Scientist: The target is the bacterial CRISPR-associated protein Csx3: MQNKIEIDLSNIFKTISCTNAKLSDLDQYIDMVLEQAGEGNEITLTGAAPIWLYLKIAHALHGKAKRLLYSAPGQGISDFEVFNHDPN

The starting binder is a nanobody: QVQLVESGGGLVQAGGSLRLSCAASGRTDSINTMGWFRQAPGKEREFVAAILWISGKTYYADSVKGRFTISRDNAKNTVYLQMNSLKPEDTAVYYCAASTGVKNRDSGGPSELYWGQGTQVTVSS

Here is the predicted structure of the unmutated complex.
């Protein structure tokens, strides 16, 4: 029922915009992420992407994801929870 | 672990049409977006078109909108690019791309972006 899905935002924007994320393509990035994320899943965001893209994507996922995490495996930071709608 | 093979490129007169195909094989159940890019000599690779695999929603670069159509055949794991009203400026190597993003994080590898080998499209004036 609930899946644990990793979404690499660098792969998201590179699919549409090649080298750099563009604010004008934001709706396309959101559509791609929402399709991958589904509903009620645990989502981990990762990848080299602008801060504005992370903020917009996290906002878009708030009504879809059960739990959202951020992962930066190359930076010595443990994954951390952005939100959890079912924190048991 | 996804392989992409393009076909359908060639030489065509301005105003003509071509249809490109890209067949995906391997772990195709994980593909969630496919699309086309192109690269002309001395230029950066640029986006042409994409299709979301589940919804079928499509996106186009402004330079090709109204002339190019991306479509898919789910049974064959294939995407197509119908290119109409071709211009010399459309001359480029066209690359198929596929994105995988859905995986079980506990057991899966990273999400990946896969590329085909490219097919040459040349539009003569």
């Amino acid at each position: 029922m609930q899946n644990k899905i990793e979404i690499d935002l660098s792969n998201i924007f590179k699919t549409i915009s090649c080298t750099n994320a563009k604010l004008s393509d934001l709706d396309q990035y959101i559509d791609m992420v929402l399709e991958q994320a589904g509903e009620g899943n645990e989502i981990t965001l990762t990848g080299a992407a602008p801060i504005w893209l992370y903020l917009k994507i996290a906002h878009a996922l708030h009504g879809k994801a059960k739990r959202l995490l951020y992962s930066a495996p190359g930076q010595g930071i443990s994954d951390f929870e952005v939100f959890n709608h079912d924190p048991n | 672990q996804v392989q992409l093979v393009e076909s359908g490129g060639g030489l065509v007169q301005a105003g003509g049409s071509l249809r490109l195909s890209c067949a995906a094989s391997g772990r195709t159940d994980s593909i969630n977006t496919m699309g086309w890019f192109r690269q002309a000599p001395g230029k950066e690779r640029e986006f042409v078109a994409a299709i979301l695999w589940i919804s079928g929603k499509t996106y186009y670069a402004d330079s090709v909108k109204g002339r190019f159509t991306i479509s898919r055949d789910n049974a064959k794991n294939t995407v197509y690019l119908q290119m109409n009203s071709l211009k010399p400026e459309d001359t480029a190597v066209y690359y198929c791309a596929a994105s995988t993003g859905v995986k079980n994080r506990d057991s899966g590898g990273p999400s990946e972006l896969y590329w085909g080998q490219g097919t040459q499209v040349t539009v003569s004036s």

Where do they meet?

Colleague: The nanobody's CDR1, CDR2 and framework cover a helical face that includes target Thr15, Ile16, Asp31, Met32 and Glu35. CDR3 reaches past target Asn11 to the strand carrying Lys4 and Glu6. Numbering is sequential along each chain, with no antibody scheme. All the structures and binding effects we discuss are computed, not measured.

Scientist: The first step is Leu52 to Phe, in the binder's CDR2. The leucine rests against target Asp31, Met32 and Glu35. What happens?

Colleague: The substitution is predicted to be harmful. No reliable bound arrangement emerges, so I can only suspect that the ring is too bulky.

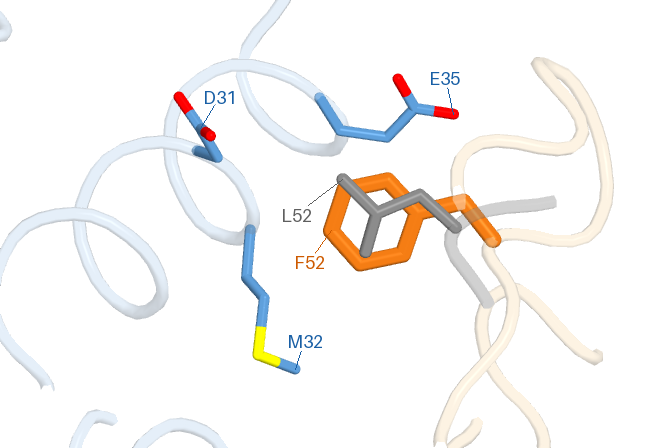
Leu52 to Phe beside target Asp31, Met32 and Glu35, with the old side chain gray, the new one orange and target residues blue. Only one of the repeated predictions is pictured each time, with dashes for its possible hydrogen bonds; some don't hold up in repeat predictions, and the text doesn't count them.

Scientist: What about Val102 to Ile in CDR3, where valine just grazes target Ile5?

Colleague: That is predicted to be neutral, so valine stays. Isoleucine brushes target Lys4, Ile5 and Glu6, apparently too lightly to matter.

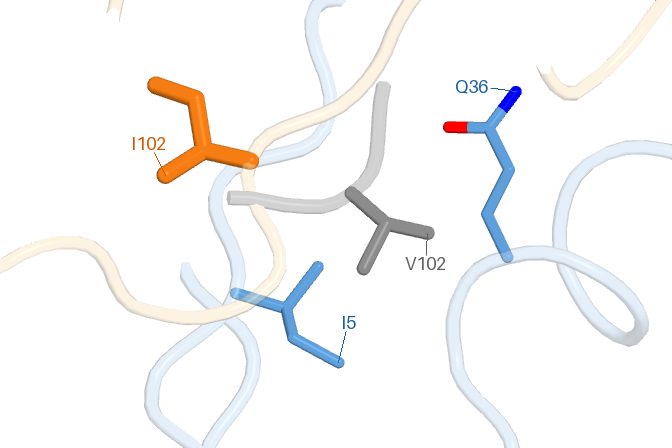
Val102 to Ile, with target Ile5 and Gln36.

Scientist: In CDR1, Asn32 lies against target Gln36 and hydrogen-bonds to it. And Asn32 to Ser?

Colleague: It is predicted to be harmless but brings no gain, and is not kept. Serine preserves those contacts, though binder Trp53 loses its backbone hydrogen bond to target Glu35. Either small polar residue seems to serve.

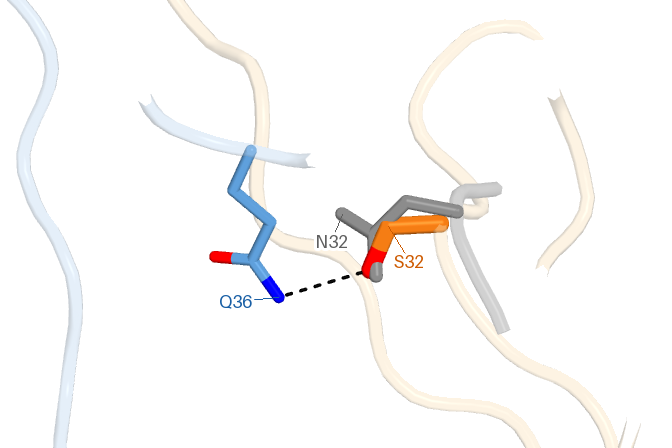
Asn32 to Ser, with target Gln36.

Scientist: Asp106 in CDR3 forms a salt bridge with target Lys4. How does Asp106 to Asn fare?

Colleague: The effect is predicted to be neutral, and aspartate remains. The uncharged asparagine hardly meets Lys4, suggesting that the bridge contributes little.

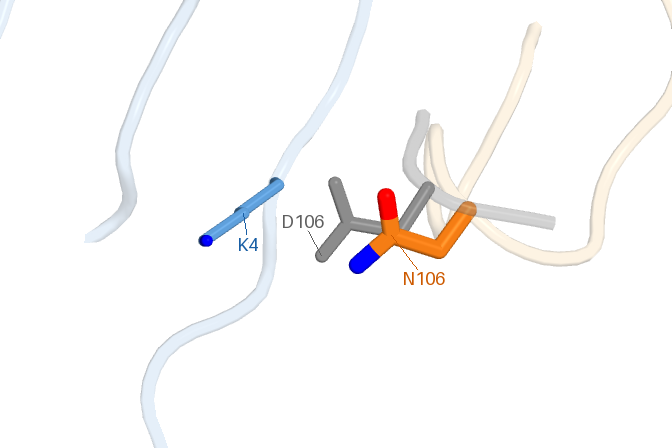
Asp106 to Asn, with target Lys4.

Scientist: Ser99 in CDR3 makes only faint contact with target Thr15. What does Ser99 to Leu do?

Colleague: This is predicted to be beneficial and becomes the best design so far. Leucine packs against target Asn11, and its reach probably fills space that serine leaves open. The gain comes despite binder Ser111 losing its side-chain hydrogen bond to Asn11.

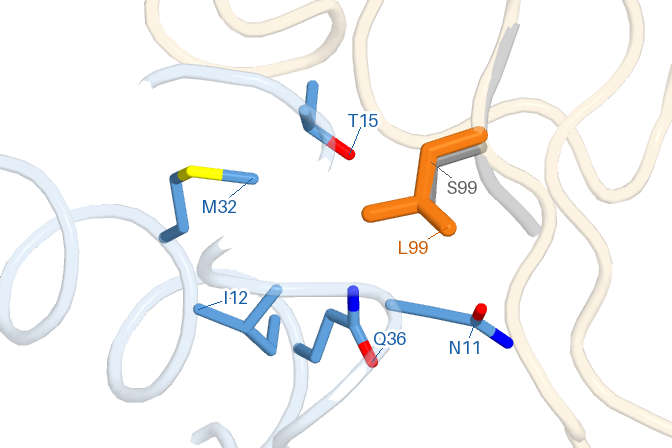
Ser99 to Leu, with target Asn11, Ile12, Thr15, Met32 and Gln36.

Scientist: With Leu99 in place, take Ser55 to Asn in CDR2. The serine hydrogen-bonds to target Glu35 through both backbone and side chain.

Colleague: That step is predicted to be severely deleterious, and the complex has no dependable pose. Perhaps the short hydroxyl meets the carboxylate at a distance that a longer amide cannot match.

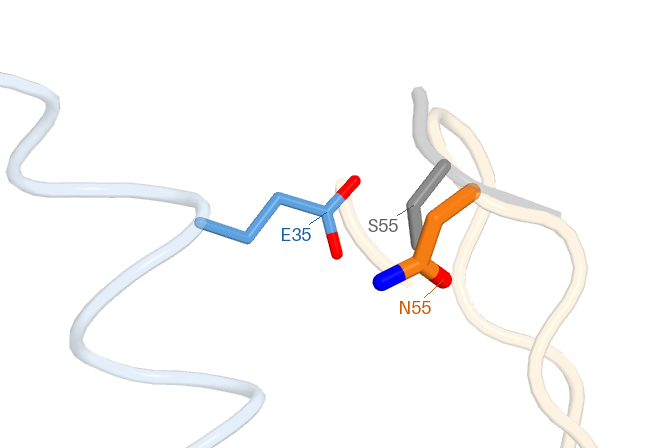
Ser55 to Asn, with target Glu35.

Scientist: And Leu99 to Ile, where the leucine sits against target Asn11?

Colleague: The swap is predicted to be harmful, so leucine stays. Isoleucine still contacts Asn11, but binder Leu113 comes away from target Lys14. Branching closer to the backbone may shift the loop.

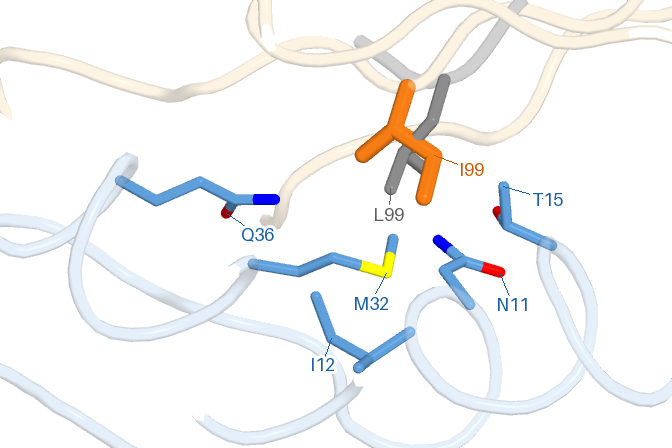
Leu99 to Ile, with target Asn11, Ile12, Thr15, Met32 and Gln36.

Scientist: How about Leu52 to Met, at the contact with target Asp31, Met32 and Glu35?

Colleague: This is predicted to be deleterious. Methionine touches the same residues, so the contacts do not explain it. Its flexible, unbranched chain may fit less snugly.

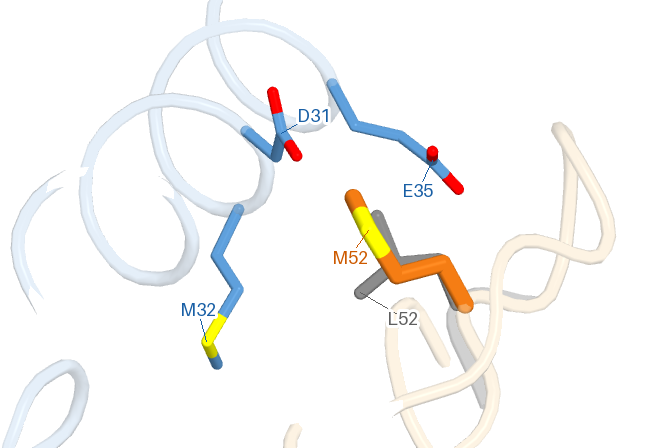
Leu52 to Met, with target Asp31, Met32 and Glu35.

Scientist: And Leu52 to Tyr, against that same patch?

Colleague: Tyrosine is predicted to be very harmful. As with phenylalanine, no convincing complex forms, which is consistent with limited room for a ring.

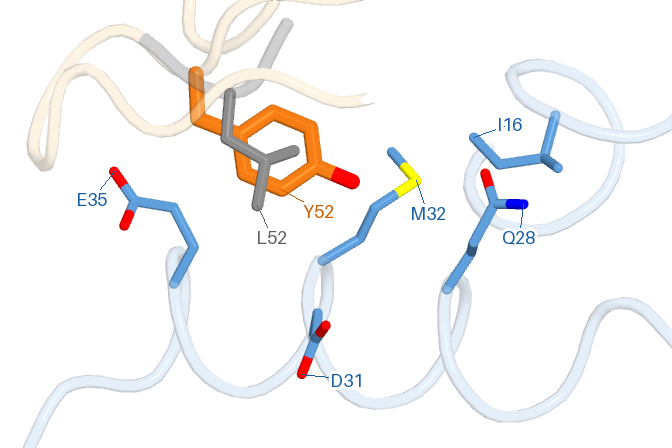
Leu52 to Tyr, with target Ile16, Gln28, Asp31, Met32 and Glu35.

Scientist: Pro110 in CDR3 has no consistent contact with the target. What comes of Pro110 to Arg?

Colleague: It is predicted to be strongly beneficial, giving a new best design so far. Arginine makes no lasting contact either. However, binder Val102 gains a backbone-to-backbone hydrogen bond with target Glu6, and binder Ser111 recovers its side-chain bond to Asn11. Removing proline's constraint may let the loop settle, although this step cannot separate that from an effect of arginine's charge.

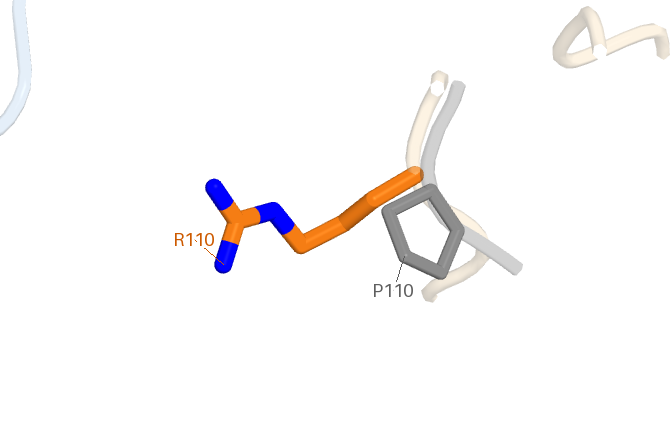
Pro110 to Arg, with no target residue near enough to be drawn.

Scientist: Now that the design carries Leu99 and Arg110, what about Leu52 to Phe? The leucine still lies on target Asp31, Met32 and Glu35.

Colleague: Here it is predicted to be highly deleterious. The ring reaches those residues, but binder Thr33 loses target Thr15 and Met32, and the backbone bond from binder Trp53 to Glu35 disappears. The extra bulk seems to push neighbouring residues off the target.

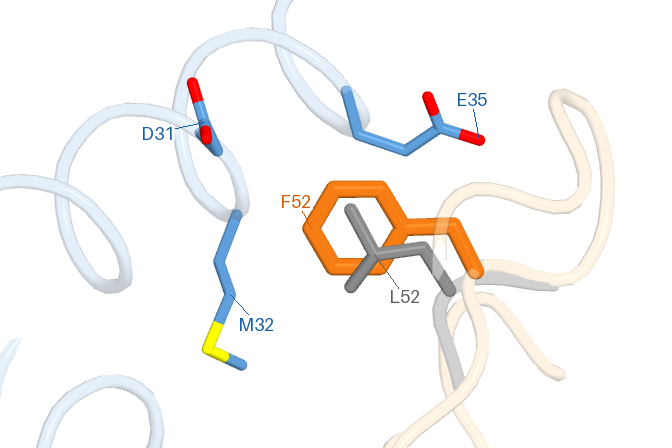
Leu52 to Phe, with target Asp31, Met32 and Glu35.

Scientist: Thr33 in CDR1 nestles against target Thr15 and Met32. How does Thr33 to His turn out?

Colleague: The substitution is predicted to be harmful. Histidine keeps that packing and hydrogen-bonds to Thr15, while binder Asn32 gains a bond to Gln36 and binder Leu113 gains contact with Thr15. Yet the backbone bond between binder Val102 and target Glu6 is lost. Accommodating the ring may cost more than the new contacts repay.

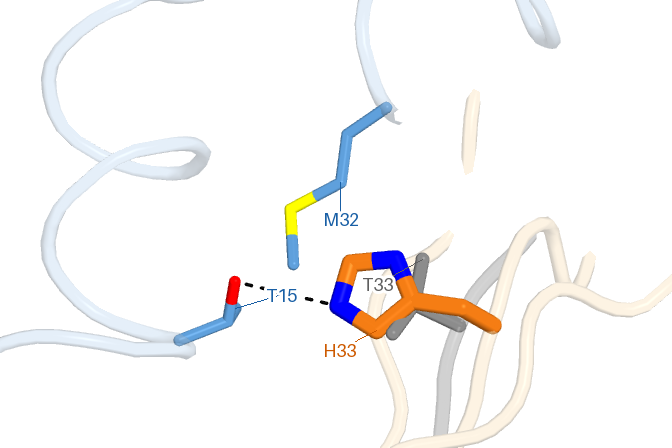
Thr33 to His, with target Thr15 and Met32.

Scientist: And Asn104 to Asp in CDR3? The asparagine only skims target Lys4.

Colleague: That is predicted to be harmless, without improving anything, so asparagine stays. Aspartate is just as loosely in touch with Lys4, and a nearby opposite charge is apparently not enough.

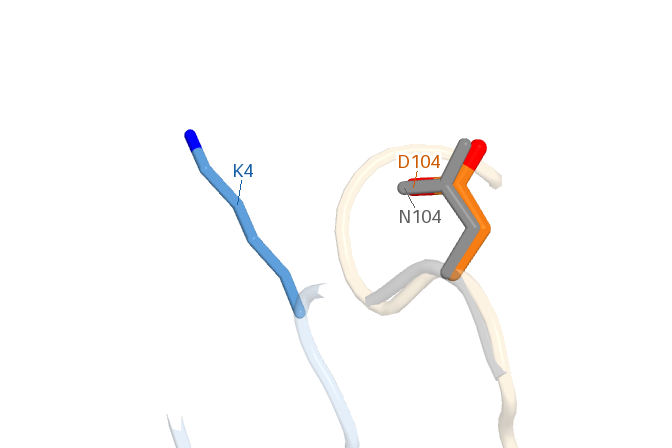
Asn104 to Asp, with target Lys4.

Scientist: Ala50 in CDR2 lightly touches target Ile16. What follows from Ala50 to Glu?

Colleague: It is predicted to be deleterious. Glutamate hydrogen-bonds to target Gln28 and packs against Gln28 and Met32. But binder Thr33 loses Thr15 and Met32, and binder Trp53 loses its bond to Glu35. A larger, charged group probably sits poorly beside the nonpolar Ile16 and Met32.

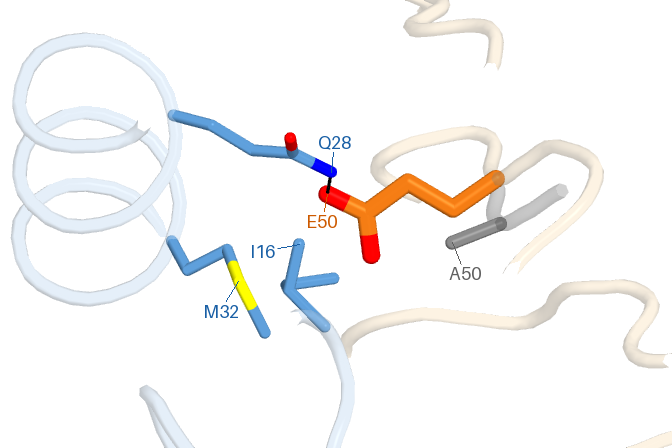
Ala50 to Glu, with target Ile16, Gln28 and Met32.

Scientist: Ser111 in CDR3 hydrogen-bonds to target Asn11 through backbone and side chain. What about Ser111 to Ala?

Colleague: This step is predicted to be very harmful. Only the backbone bond survives, and binder Leu99 loses a contact it has by now with target Thr15. The hydroxyl probably helps position this version of the loop, even though the earlier Leu99 design improved without that bond.

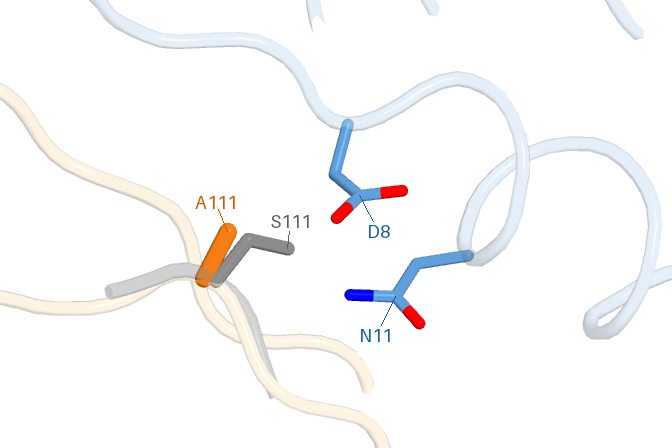
Ser111 to Ala, with target Asp8 and Asn11.

Scientist: And Ala50 to Asp, again replacing that light touch on target Ile16?

Colleague: Aspartate is predicted to be severely deleterious. It hydrogen-bonds to target Gln28, but binder Thr33 and Leu99 both lose Thr15, and binder Val102 loses its backbone bond to Glu6. Burying a carboxylate is likely costly, and aspartate lacks even glutamate's added packing.

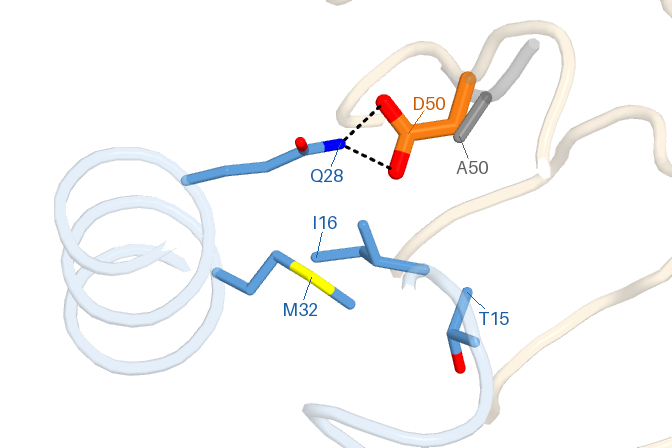
Ala50 to Asp, with target Thr15, Ile16, Gln28 and Met32.

Scientist: Which design comes out best overall?

Colleague: The one carrying Ser99 to Leu and Pro110 to Arg. It is predicted to be far better than the start, with a confidently modelled interface.

Its sequence is: QVQLVESGGGLVQAGGSLRLSCAASGRTDSINTMGWFRQAPGKEREFVAAILWISGKTYYADSVKGRFTISRDNAKNTVYLQMNSLKPEDTAVYYCAALTGVKNRDSGGRSELYWGQGTQVTVSS

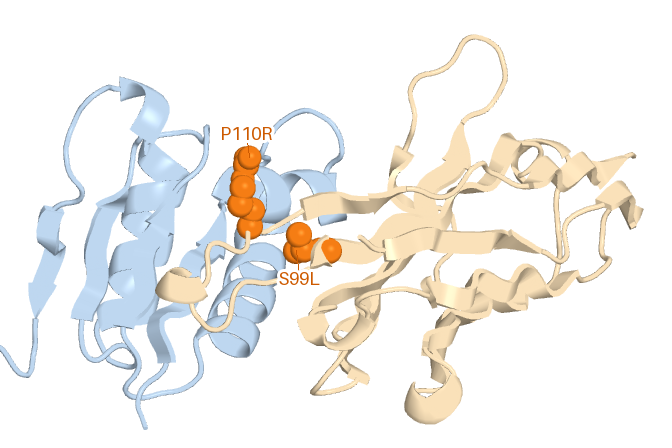
The final complex, with the target pale blue, the binder pale orange and the substituted Leu99 and Arg110 side chains as orange spheres.

Scientist: So what does this target want from a binder?

Colleague: On the helical face, the predictions favor closely fitting side chains: binder Leu52 against target Met32, Thr33 against Thr15 and Met32, a small uncharged Ala50, and Ser55 bonding to Glu35. In CDR3 they favor Leu99 against target Asn11 and Thr15, the Ser111 hydroxyl at Asn11, and arginine over proline at 110, which accompanies backbone pairing between binder Val102 and target Glu6.

Other modelled contacts go untested. Binder Phe37 and Phe47 cover target Thr15, Ile16 and Cys18, binder Lys57 and Tyr59 engage Asp31, and binder Arg105 forms salt bridges with Glu6 and Asp79.

Binder positions 32, 102, 104 and 106 tolerate the conservative substitutions tried. The predictions disfavor rings or methionine at 52, histidine at 33, acids at 50, isoleucine at 99, and replacing the hydroxyls at 55 or 111. A new hydrogen bond seems to be a poor trade when it dislodges the surrounding contacts.